The target is a type II toxin-antitoxin system RelE/ParE family toxin from Agarilytica rhodophyticola.

Target sequence: MYKLRPLALQDTDNIYLYSVSEFGAVVGEKYYNDIFDAFELLSTRPELGKNHQAAANLKSFPCRSHVIFYRIVAGGIVVSRVLHKSMDVERHI

Starting nanobody (VHH), numbered sequentially along the chain: QVQLVESGGGSVQAGGSLRLSCAASGKDEYLSTYGWFRQAPGKEREGVAALIRVTGKTYYADSVKGRFTVSLDNAKNTVYLQMNSLKPEDTALYYCAAGHKLYTAAFDPYNYAYWGQGTQVTVSA

Modelled complex:
């Protein structure tokens, strides 16, 4: 199972809105849904992410032009943020 | 896990109104799409109305446009279907559905992960 922290949910909503605005609904749907597919994958295979030095127990996993930041918990993961790969992670974590 | 519970069904004369409610419980802050489906006896289940949480965009079957309105109360995690100018043809078991994925093909039932048990609507001539 996976859970999203409030900022992570906001991140996914903003990704959808931006993608629809720039590339249309079909691209936006695919992008948004790919991110949620990655959450499902990581919930069952949490070891796929890399350790990230910005915080203890923080893992990162790339998805499209974004990076999913999460922690492993009993029974799955907690997603902390979904940030564009060009962003300064330490300013946003 | 998300549970969906419908309410508000019942019997009404043609031309009348009913309001269906669907309360979502559990971790529902990231549900992306809400849908209402219906199934009349001897017929296939069909999509009636849908709503995209992020944009507020709504979709309606041609047979209900102008008569039915779908809406969402995020604070209560409750989706509604206001049904006006009801016809005998609207008689069916009405199901609430929700999913994490976002699709503009809003009436494909395979796009929804969670389903309610249904609430009966009966419209007399």
């Amino acid at each position: 199972m996976y859970k999203l922290r409030p900022l992570a949910l906001q991140d996914t909503d903003n990704i959808y809105l931006y993608s629809v605005s720039e590339f249309g609904a079909v691209v936006g749907e695919k992008y948004y849904n790919d991110i949620f597919d990655a959450f499902e994958l990581l919930s069952t295979r949490p070891e796929l992410g890399k350790n990230h030095q910005a915080a203890a127990n923080l893992k990162s996993f790339p998805c499209r032009s974004h990076v999913i930041f999460y922690r492993i918990v009993a029974g799955g993961i907690v997603v902390s943020r979904v940030l564009h790969k060009s962003m300064d992670v330490e300013r946003h974590i | 896990q998300v549970q969906l519970v419908e309410s508000g069904g019942g019997s009404v004369q043609a031309g009348g109104s009913l309001r269906l409610s669907c309360a979502a419980s559990g971790k529902d802050e990231y549900l992306s799409t809400y849908g209402w489906f219906r199934q009349a006896p001897g017929k296939e289940r069909e999509g009636v109305a849908a709503l995209i949480r992020v944009t507020g965009k709504t979709y309606y079957a041609d047979s209900v446009k102008g008569r039915f309105t779908v809406s969402l109360d995020n604070a209560k995690n409750t989706v509604y279907l206001q049904m006006n100018s009801l016809k005998p043809e609207d008689t069916a078991l009405y199901y609430c559905a929700a999913g994490h994925k976002l699709y503009t093909a809003a009436f494909d039932p395979y796009n929804y992960a969670y389903w309610g048990q249904g609430t009966q609507v009966t419209v007399s001539a």

All structures here are computed models of target and binder, and the binding outcomes drawn from them are predictions, not measurements.

## Mutant 1: S32L

The starting nanobody is the first working design. Its S32, in CDR1, lies against target Y32 and hydrogen bonds to it. S32L is predicted to destabilize the complex. The mutant cannot be placed reliably on the target, but leucine is larger than serine and lacks its hydroxyl, so crowding or the missing hydrogen bond could be responsible.

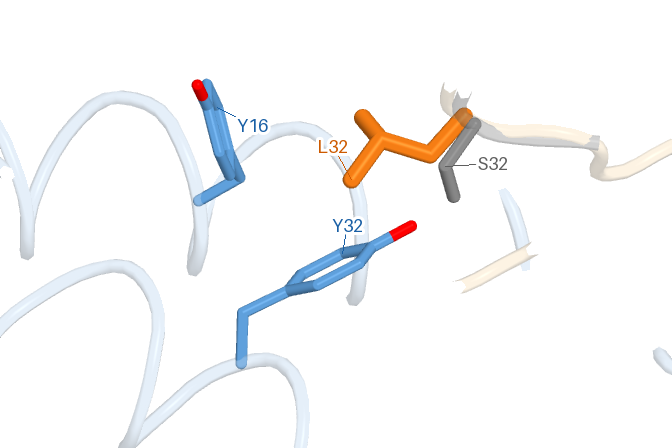
S32L near target Y16 and Y32, with the old side chain gray, the new one orange and target residues blue, as in all close-ups. Only one of the repeated predictions is pictured each time, with dashes for its possible hydrogen bonds; the text follows the consensus of the predictions, so the two can differ.

## Mutant 2: L102R

Binder L102, in CDR3, rests against target Y16 and Y32, and its backbone hydrogen bonds to target N33. With L102R, the nanobody is expected to be a weaker binder. No dependable binding geometry emerges. A long, charged side chain is probably a poor replacement for a compact hydrophobic one beside these aromatic rings.

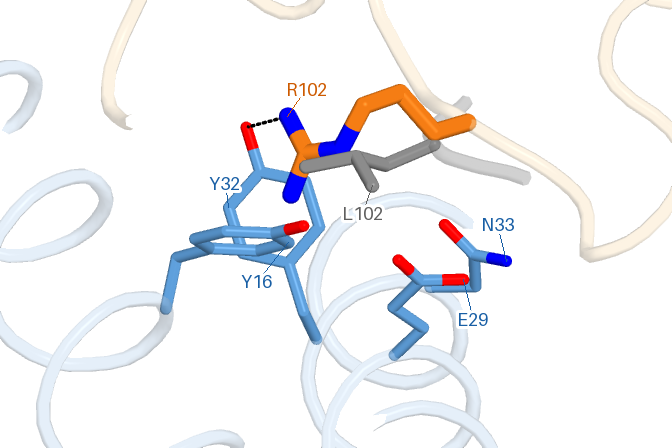
L102R with target Y16, E29, Y32 and N33.

## Mutant 3: Y30N

In CDR1, Y30 contacts target Y2, L4 and F36 and hydrogen bonds to the backbone of Y2. Y30N is predicted to be deleterious. The mutant's position on the target is uncertain, though a short, polar asparagine seems unlikely to cover this largely hydrophobic patch as a tyrosine ring does.

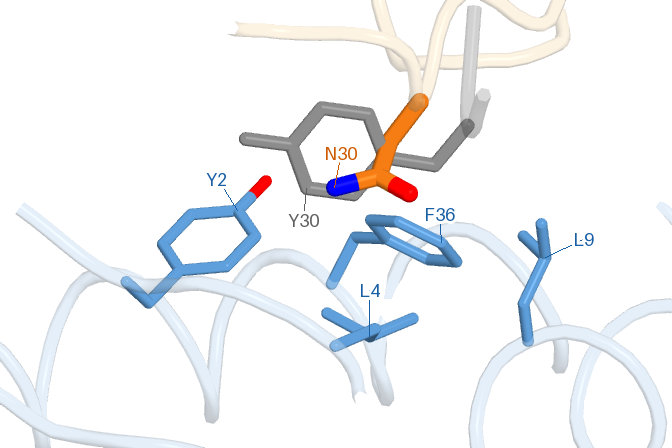
Y30N with target Y2, L4, L9 and F36.

## Mutant 4: T104R

T104 in CDR3 sits against target E29, hydrogen bonding to it through both backbone and side chain. T104R is predicted to destabilize the complex severely, and the model settles on no clear arrangement. Arginine beside glutamate looks attractive on paper, but the close hydrogen bonds here probably depend on a short side chain.

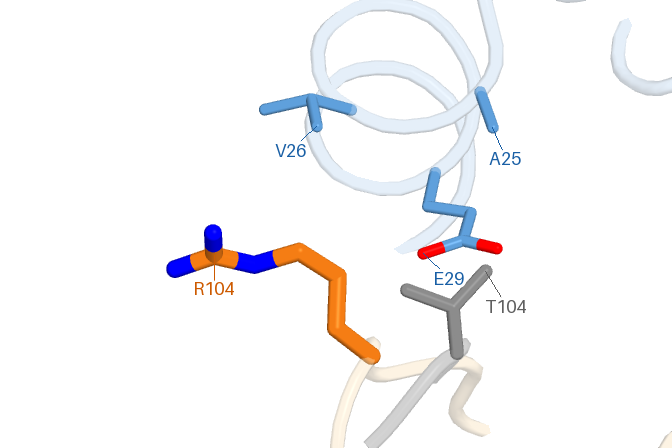
T104R with target A25, V26 and E29.

## Mutant 5: S32R

S32R replaces the CDR1 serine that touches and hydrogen bonds to target Y32. The mutant is expected to be a much weaker binder. Its contacts cannot be read with any assurance. Since arginine can form hydrogen bonds and leucine cannot, the feature they share, greater bulk, becomes the likelier problem.

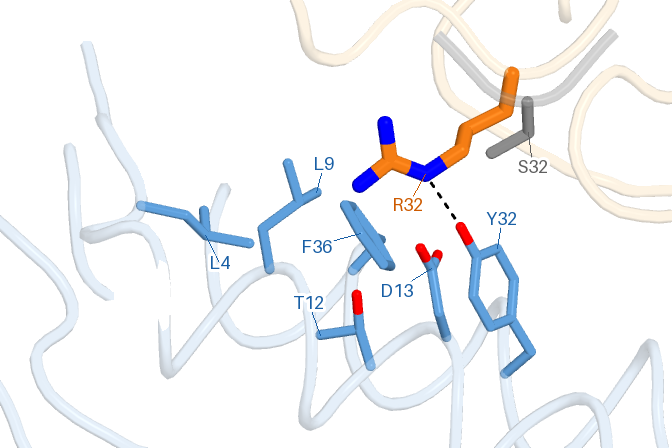
S32R with target L4, L9, T12, D13, Y32 and F36.

## Mutant 6: L102I+Y110K

Both substitutions are in CDR3. L102 contacts target Y16 and Y32 and makes a backbone hydrogen bond to N33, while Y110 has no consistent contact with the target. Together they are predicted to stabilize the complex, and this mutant becomes the working design.

I102 keeps the leucine's contacts, K110 stays off the target, and binder Y30 gains a contact with target K3. Isoleucine may fit the tyrosines better, or lysine may act indirectly through the loop or overall charge. The contacts do not settle which substitution matters.

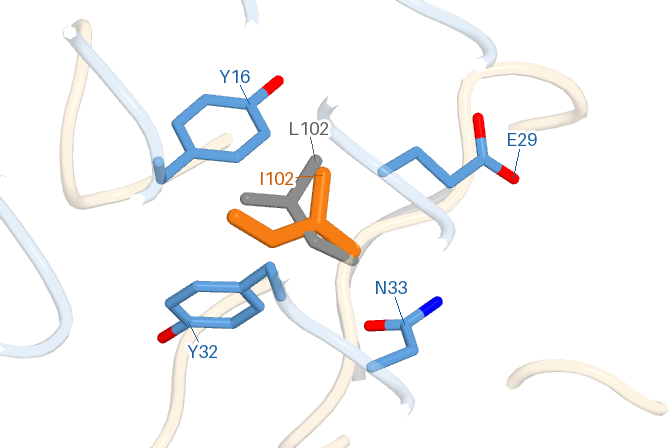
The L102I substitution with target Y16, E29, Y32 and N33.

## Mutant 7: I102M

I102M exchanges the isoleucine lying against target Y16 and Y32 for another hydrophobic residue. The substitution is predicted to be deleterious. Methionine retains both tyrosine contacts and the backbone hydrogen bond to N33, and also reaches target E29, so lost contacts are not the explanation. The site may prefer a compact, branched side chain to a long, flexible one.

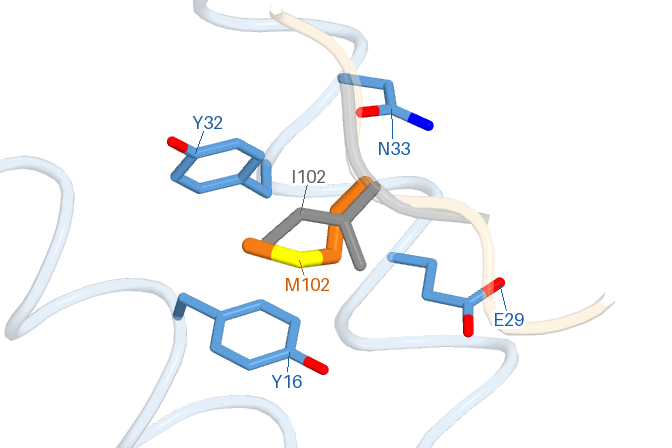
I102M with target Y16, E29, Y32 and N33.

## Mutant 8: V54R+I102K

V54 in CDR2 contacts target D13, Y16 and L17, and I102 in CDR3 meets Y16 and Y32. The pair of substitutions is predicted to destabilize the complex greatly. No trustworthy model of the bound mutant results. Both put long, charged side chains where hydrophobic ones covered target Y16. Harm from K102 would agree with L102R, but the effect of V54R alone is unknown.

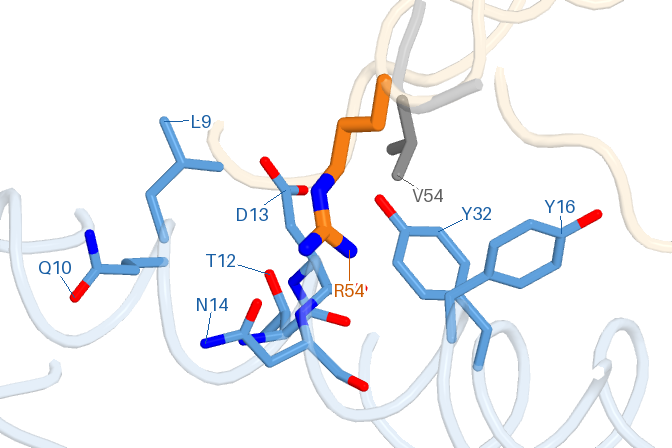
V54R, with the mutant laid onto the earlier design's pose, near target L9, Q10, T12, D13, N14, Y16 and Y32.

## Mutant 9: Y30E

In the working design, binder Y30 lies along target K3 and L4 and hydrogen bonds to the L4 backbone. A nanobody carrying Y30E is expected to be a weaker binder. The glutamate touches only target L9 and forms no salt bridge with K3. As with asparagine, a smaller polar residue apparently cannot replace the ring's broad contact with this strand.

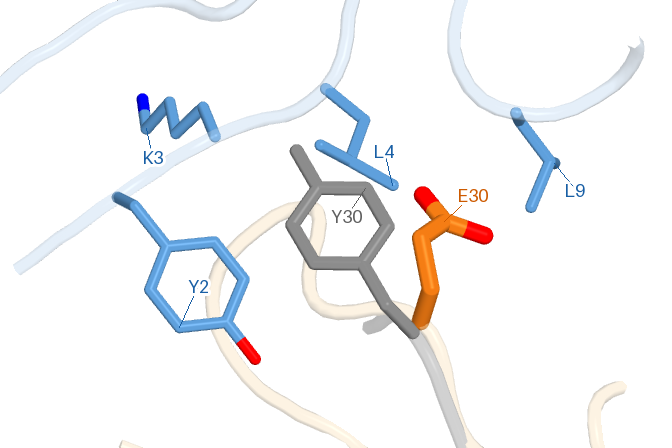
Y30E with target Y2, K3, L4 and L9.

## Mutant 10: H100Y

H100, in CDR3, contacts target F36. H100Y is predicted to be neutral and is not carried forward. Tyrosine keeps the F36 contact and adds a backbone hydrogen bond to target Y32. In CDR1, however, Y30 loses its K3 contact and its hydrogen bond to L4, and S32 no longer rests against target Y32. The gain in one loop may be offset by the losses in the other.

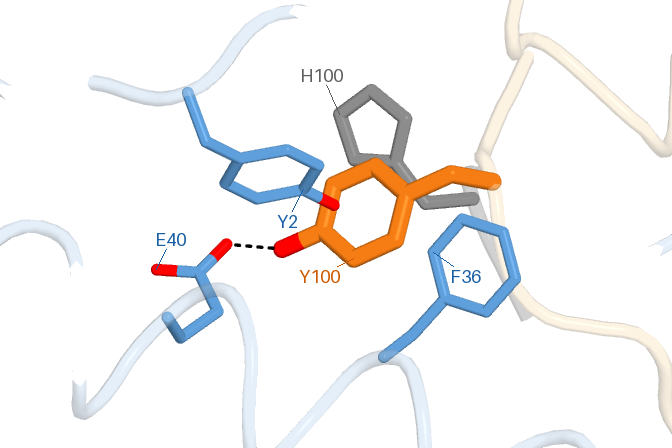
H100Y with target Y2, F36 and E40.

## Mutant 11: S32F

S32F puts an aromatic ring in place of the serine that contacts and hydrogen bonds to target Y32. It is predicted to be strongly deleterious. The binding mode is left unresolved, with no evidence of ring stacking. Aliphatic, charged and aromatic replacements all fare worse than serine, which suggests a shortage of space.

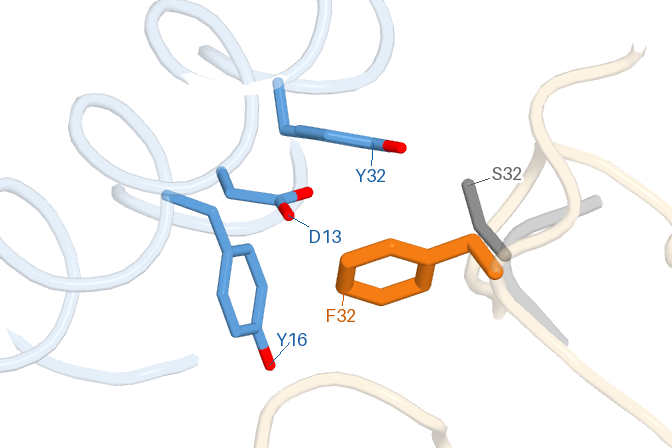
S32F with target D13, Y16 and Y32.

## Mutant 12: R53K

R53 in CDR2 forms a salt bridge with target D13. Although R53K preserves the charge, it is predicted to destabilize the complex. The lysine makes no lasting contact with the target. Arginine's longer reach and its flat guanidinium group, which can engage both oxygens of a carboxylate, are probably what hold this bridge together.

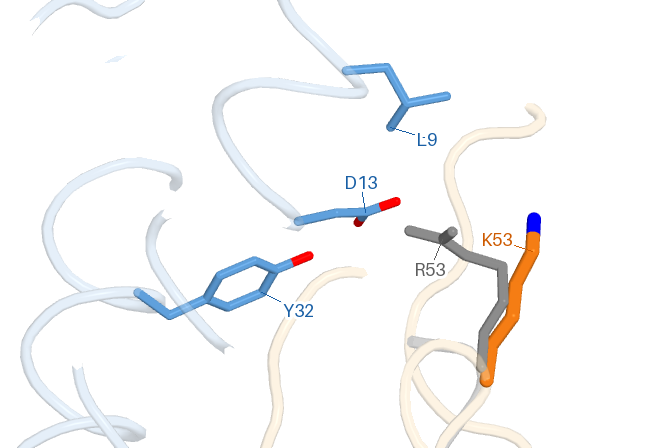
R53K with target L9, D13 and Y32.

## Mutant 13: K101R

K101, in CDR3, touches target N33 and forms a salt bridge with D37. The K101R mutant is expected to be a stronger binder, and it becomes the working design.

Arginine lies along target N33, F36 and D37 and forms salt bridges with both D37 and E40. These acidic residues are about one helical turn apart, and a broad guanidinium group can plausibly span them better than lysine's amine. As at position 53, the shape of the charged group seems to matter.

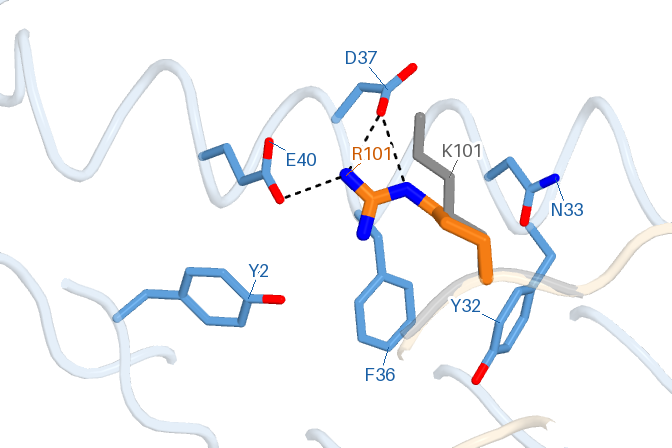
K101R with target Y2, Y32, N33, F36, D37 and E40.

## Mutant 14: H100N

In the current working design, binder H100 only grazes target Y2, Y32 and F36. H100N is predicted to be beneficial and is carried forward.

Asparagine hydrogen bonds to target Y2. A small, well-placed amide may serve better here than a ring, whether histidine or tyrosine. Binder S32 meanwhile loses its hydrogen bond to target Y32, suggesting that the serine is valuable more for its size than for that bond.

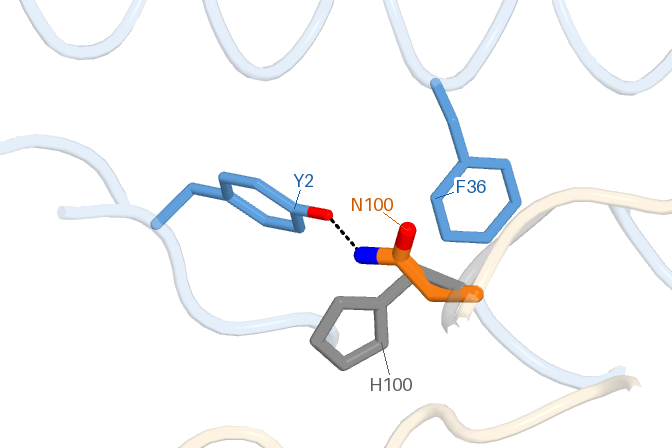
H100N with target Y2 and F36.

## Mutant 15: T33Q

T33, in CDR1, has no persistent contact with the target. T33Q is predicted to stabilize the complex and joins the working design. Glutamine does not engage the target either, so the contacts offer no explanation. An effect on the shape of the neighboring loops is possible but not shown.

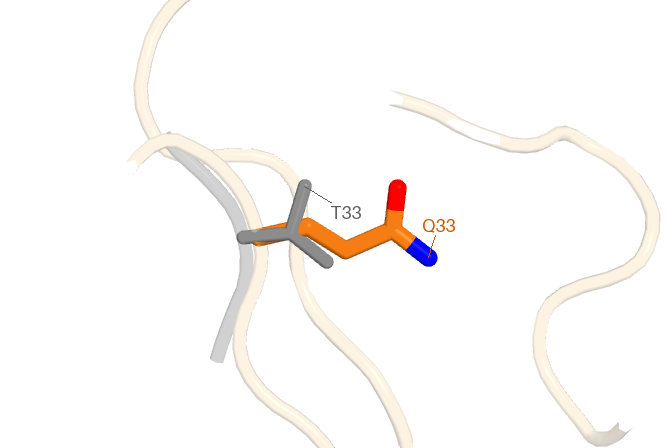
T33Q, with no target residue close enough to be drawn.

## Mutant 16: S32D+Y103L

Binder S32 rests against target Y32, and Y103 in CDR3 lies against target E29. With both substitutions, the nanobody is expected to be a far weaker binder.

D32 hydrogen bonds to target Y32 but brings a negative charge close to target D13. L103 only brushes E29 and N33, and binder T104 loses a contact with target A25. Charge repulsion and a loosened CDR3 are both plausible causes, and this mutant cannot separate them.

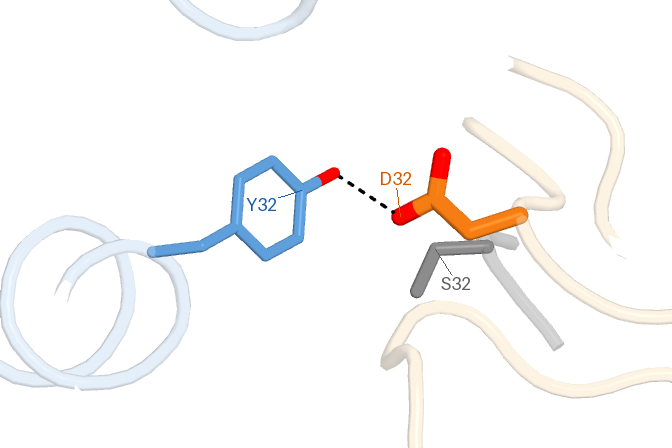
The S32D substitution with target Y32.

## Mutant 17: T55S+Y103L

T55 in CDR2 contacts target Y16, while Y103 contacts target E29. This combination is predicted to be highly deleterious.

S55 makes only glancing contact with target Y16 and L17, as does L103 with E29 and N33. Binder Y30 loses its contact with target L9, and T104 its contact with A25. Gains elsewhere evidently do not compensate: S32 hydrogen bonds to target Y32 again, N100 touches F36 and I102 touches E29. Y103L is common to this mutant and the previous one, which makes it a suspect, but it is never tested alone.

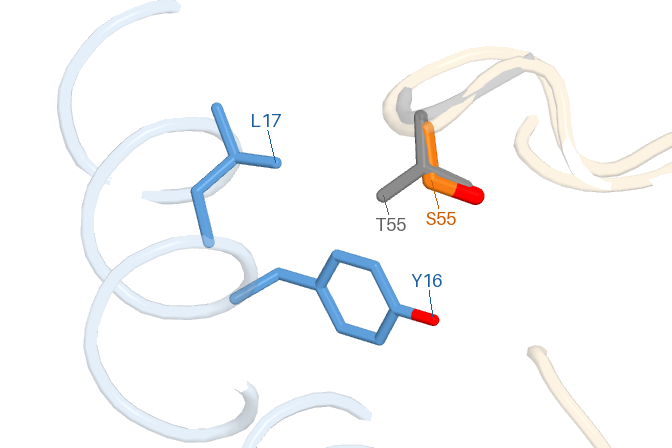
The T55S substitution with target Y16 and L17.

## The final design

The best design overall is mutant 15, which carries T33Q+H100N+K101R+L102I+Y110K. It is expected to be a much stronger binder than the starting nanobody, and its interface is modeled with confidence.

Final sequence: QVQLVESGGGSVQAGGSLRLSCAASGKDEYLSQYGWFRQAPGKEREGVAALIRVTGKTYYADSVKGRFTVSLDNAKNTVYLQMNSLKPEDTALYYCAAGNRIYTAAFDPKNYAYWGQGTQVTVSA

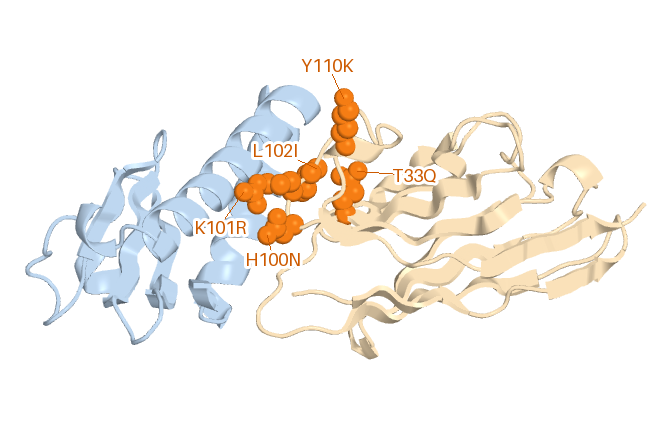
The whole final complex, with the target pale blue, the binder pale orange and the side chains that differ from the start shown as orange spheres.

## What the target wants from a binder

The predictions favor compact hydrophobic side chains on the target's helical surface: I102 against Y16 and Y32, and V54 against D13, Y16 and L17, with T55 also touching Y16. At the target's N-terminal end, they favor tyrosine at binder position 30, covering Y2, K3, L4 and L9 and hydrogen bonding to the L4 backbone. Binder D28 adds a contact with K3, and a small amide at position 100 hydrogen bonds to Y2.

For the acidic residues, the predictions prefer arginine to lysine, with R53 meeting target D13 and R101 meeting D37 and E40. Target E29 instead takes close hydrogen bonds from T104, alongside Y103. Binder position 32 appears to need a residue as small as serine. Q33 is favored without touching the target, and K110 is supported only in combination with I102.

The predictions argue against bulk at position 32, smaller polar residues at 30, long or charged side chains at 102, and arginine at 104. Less certainly, because they appear only in double mutants, they disfavor aspartate at 32, arginine at 54, serine at 55 and leucine at 103.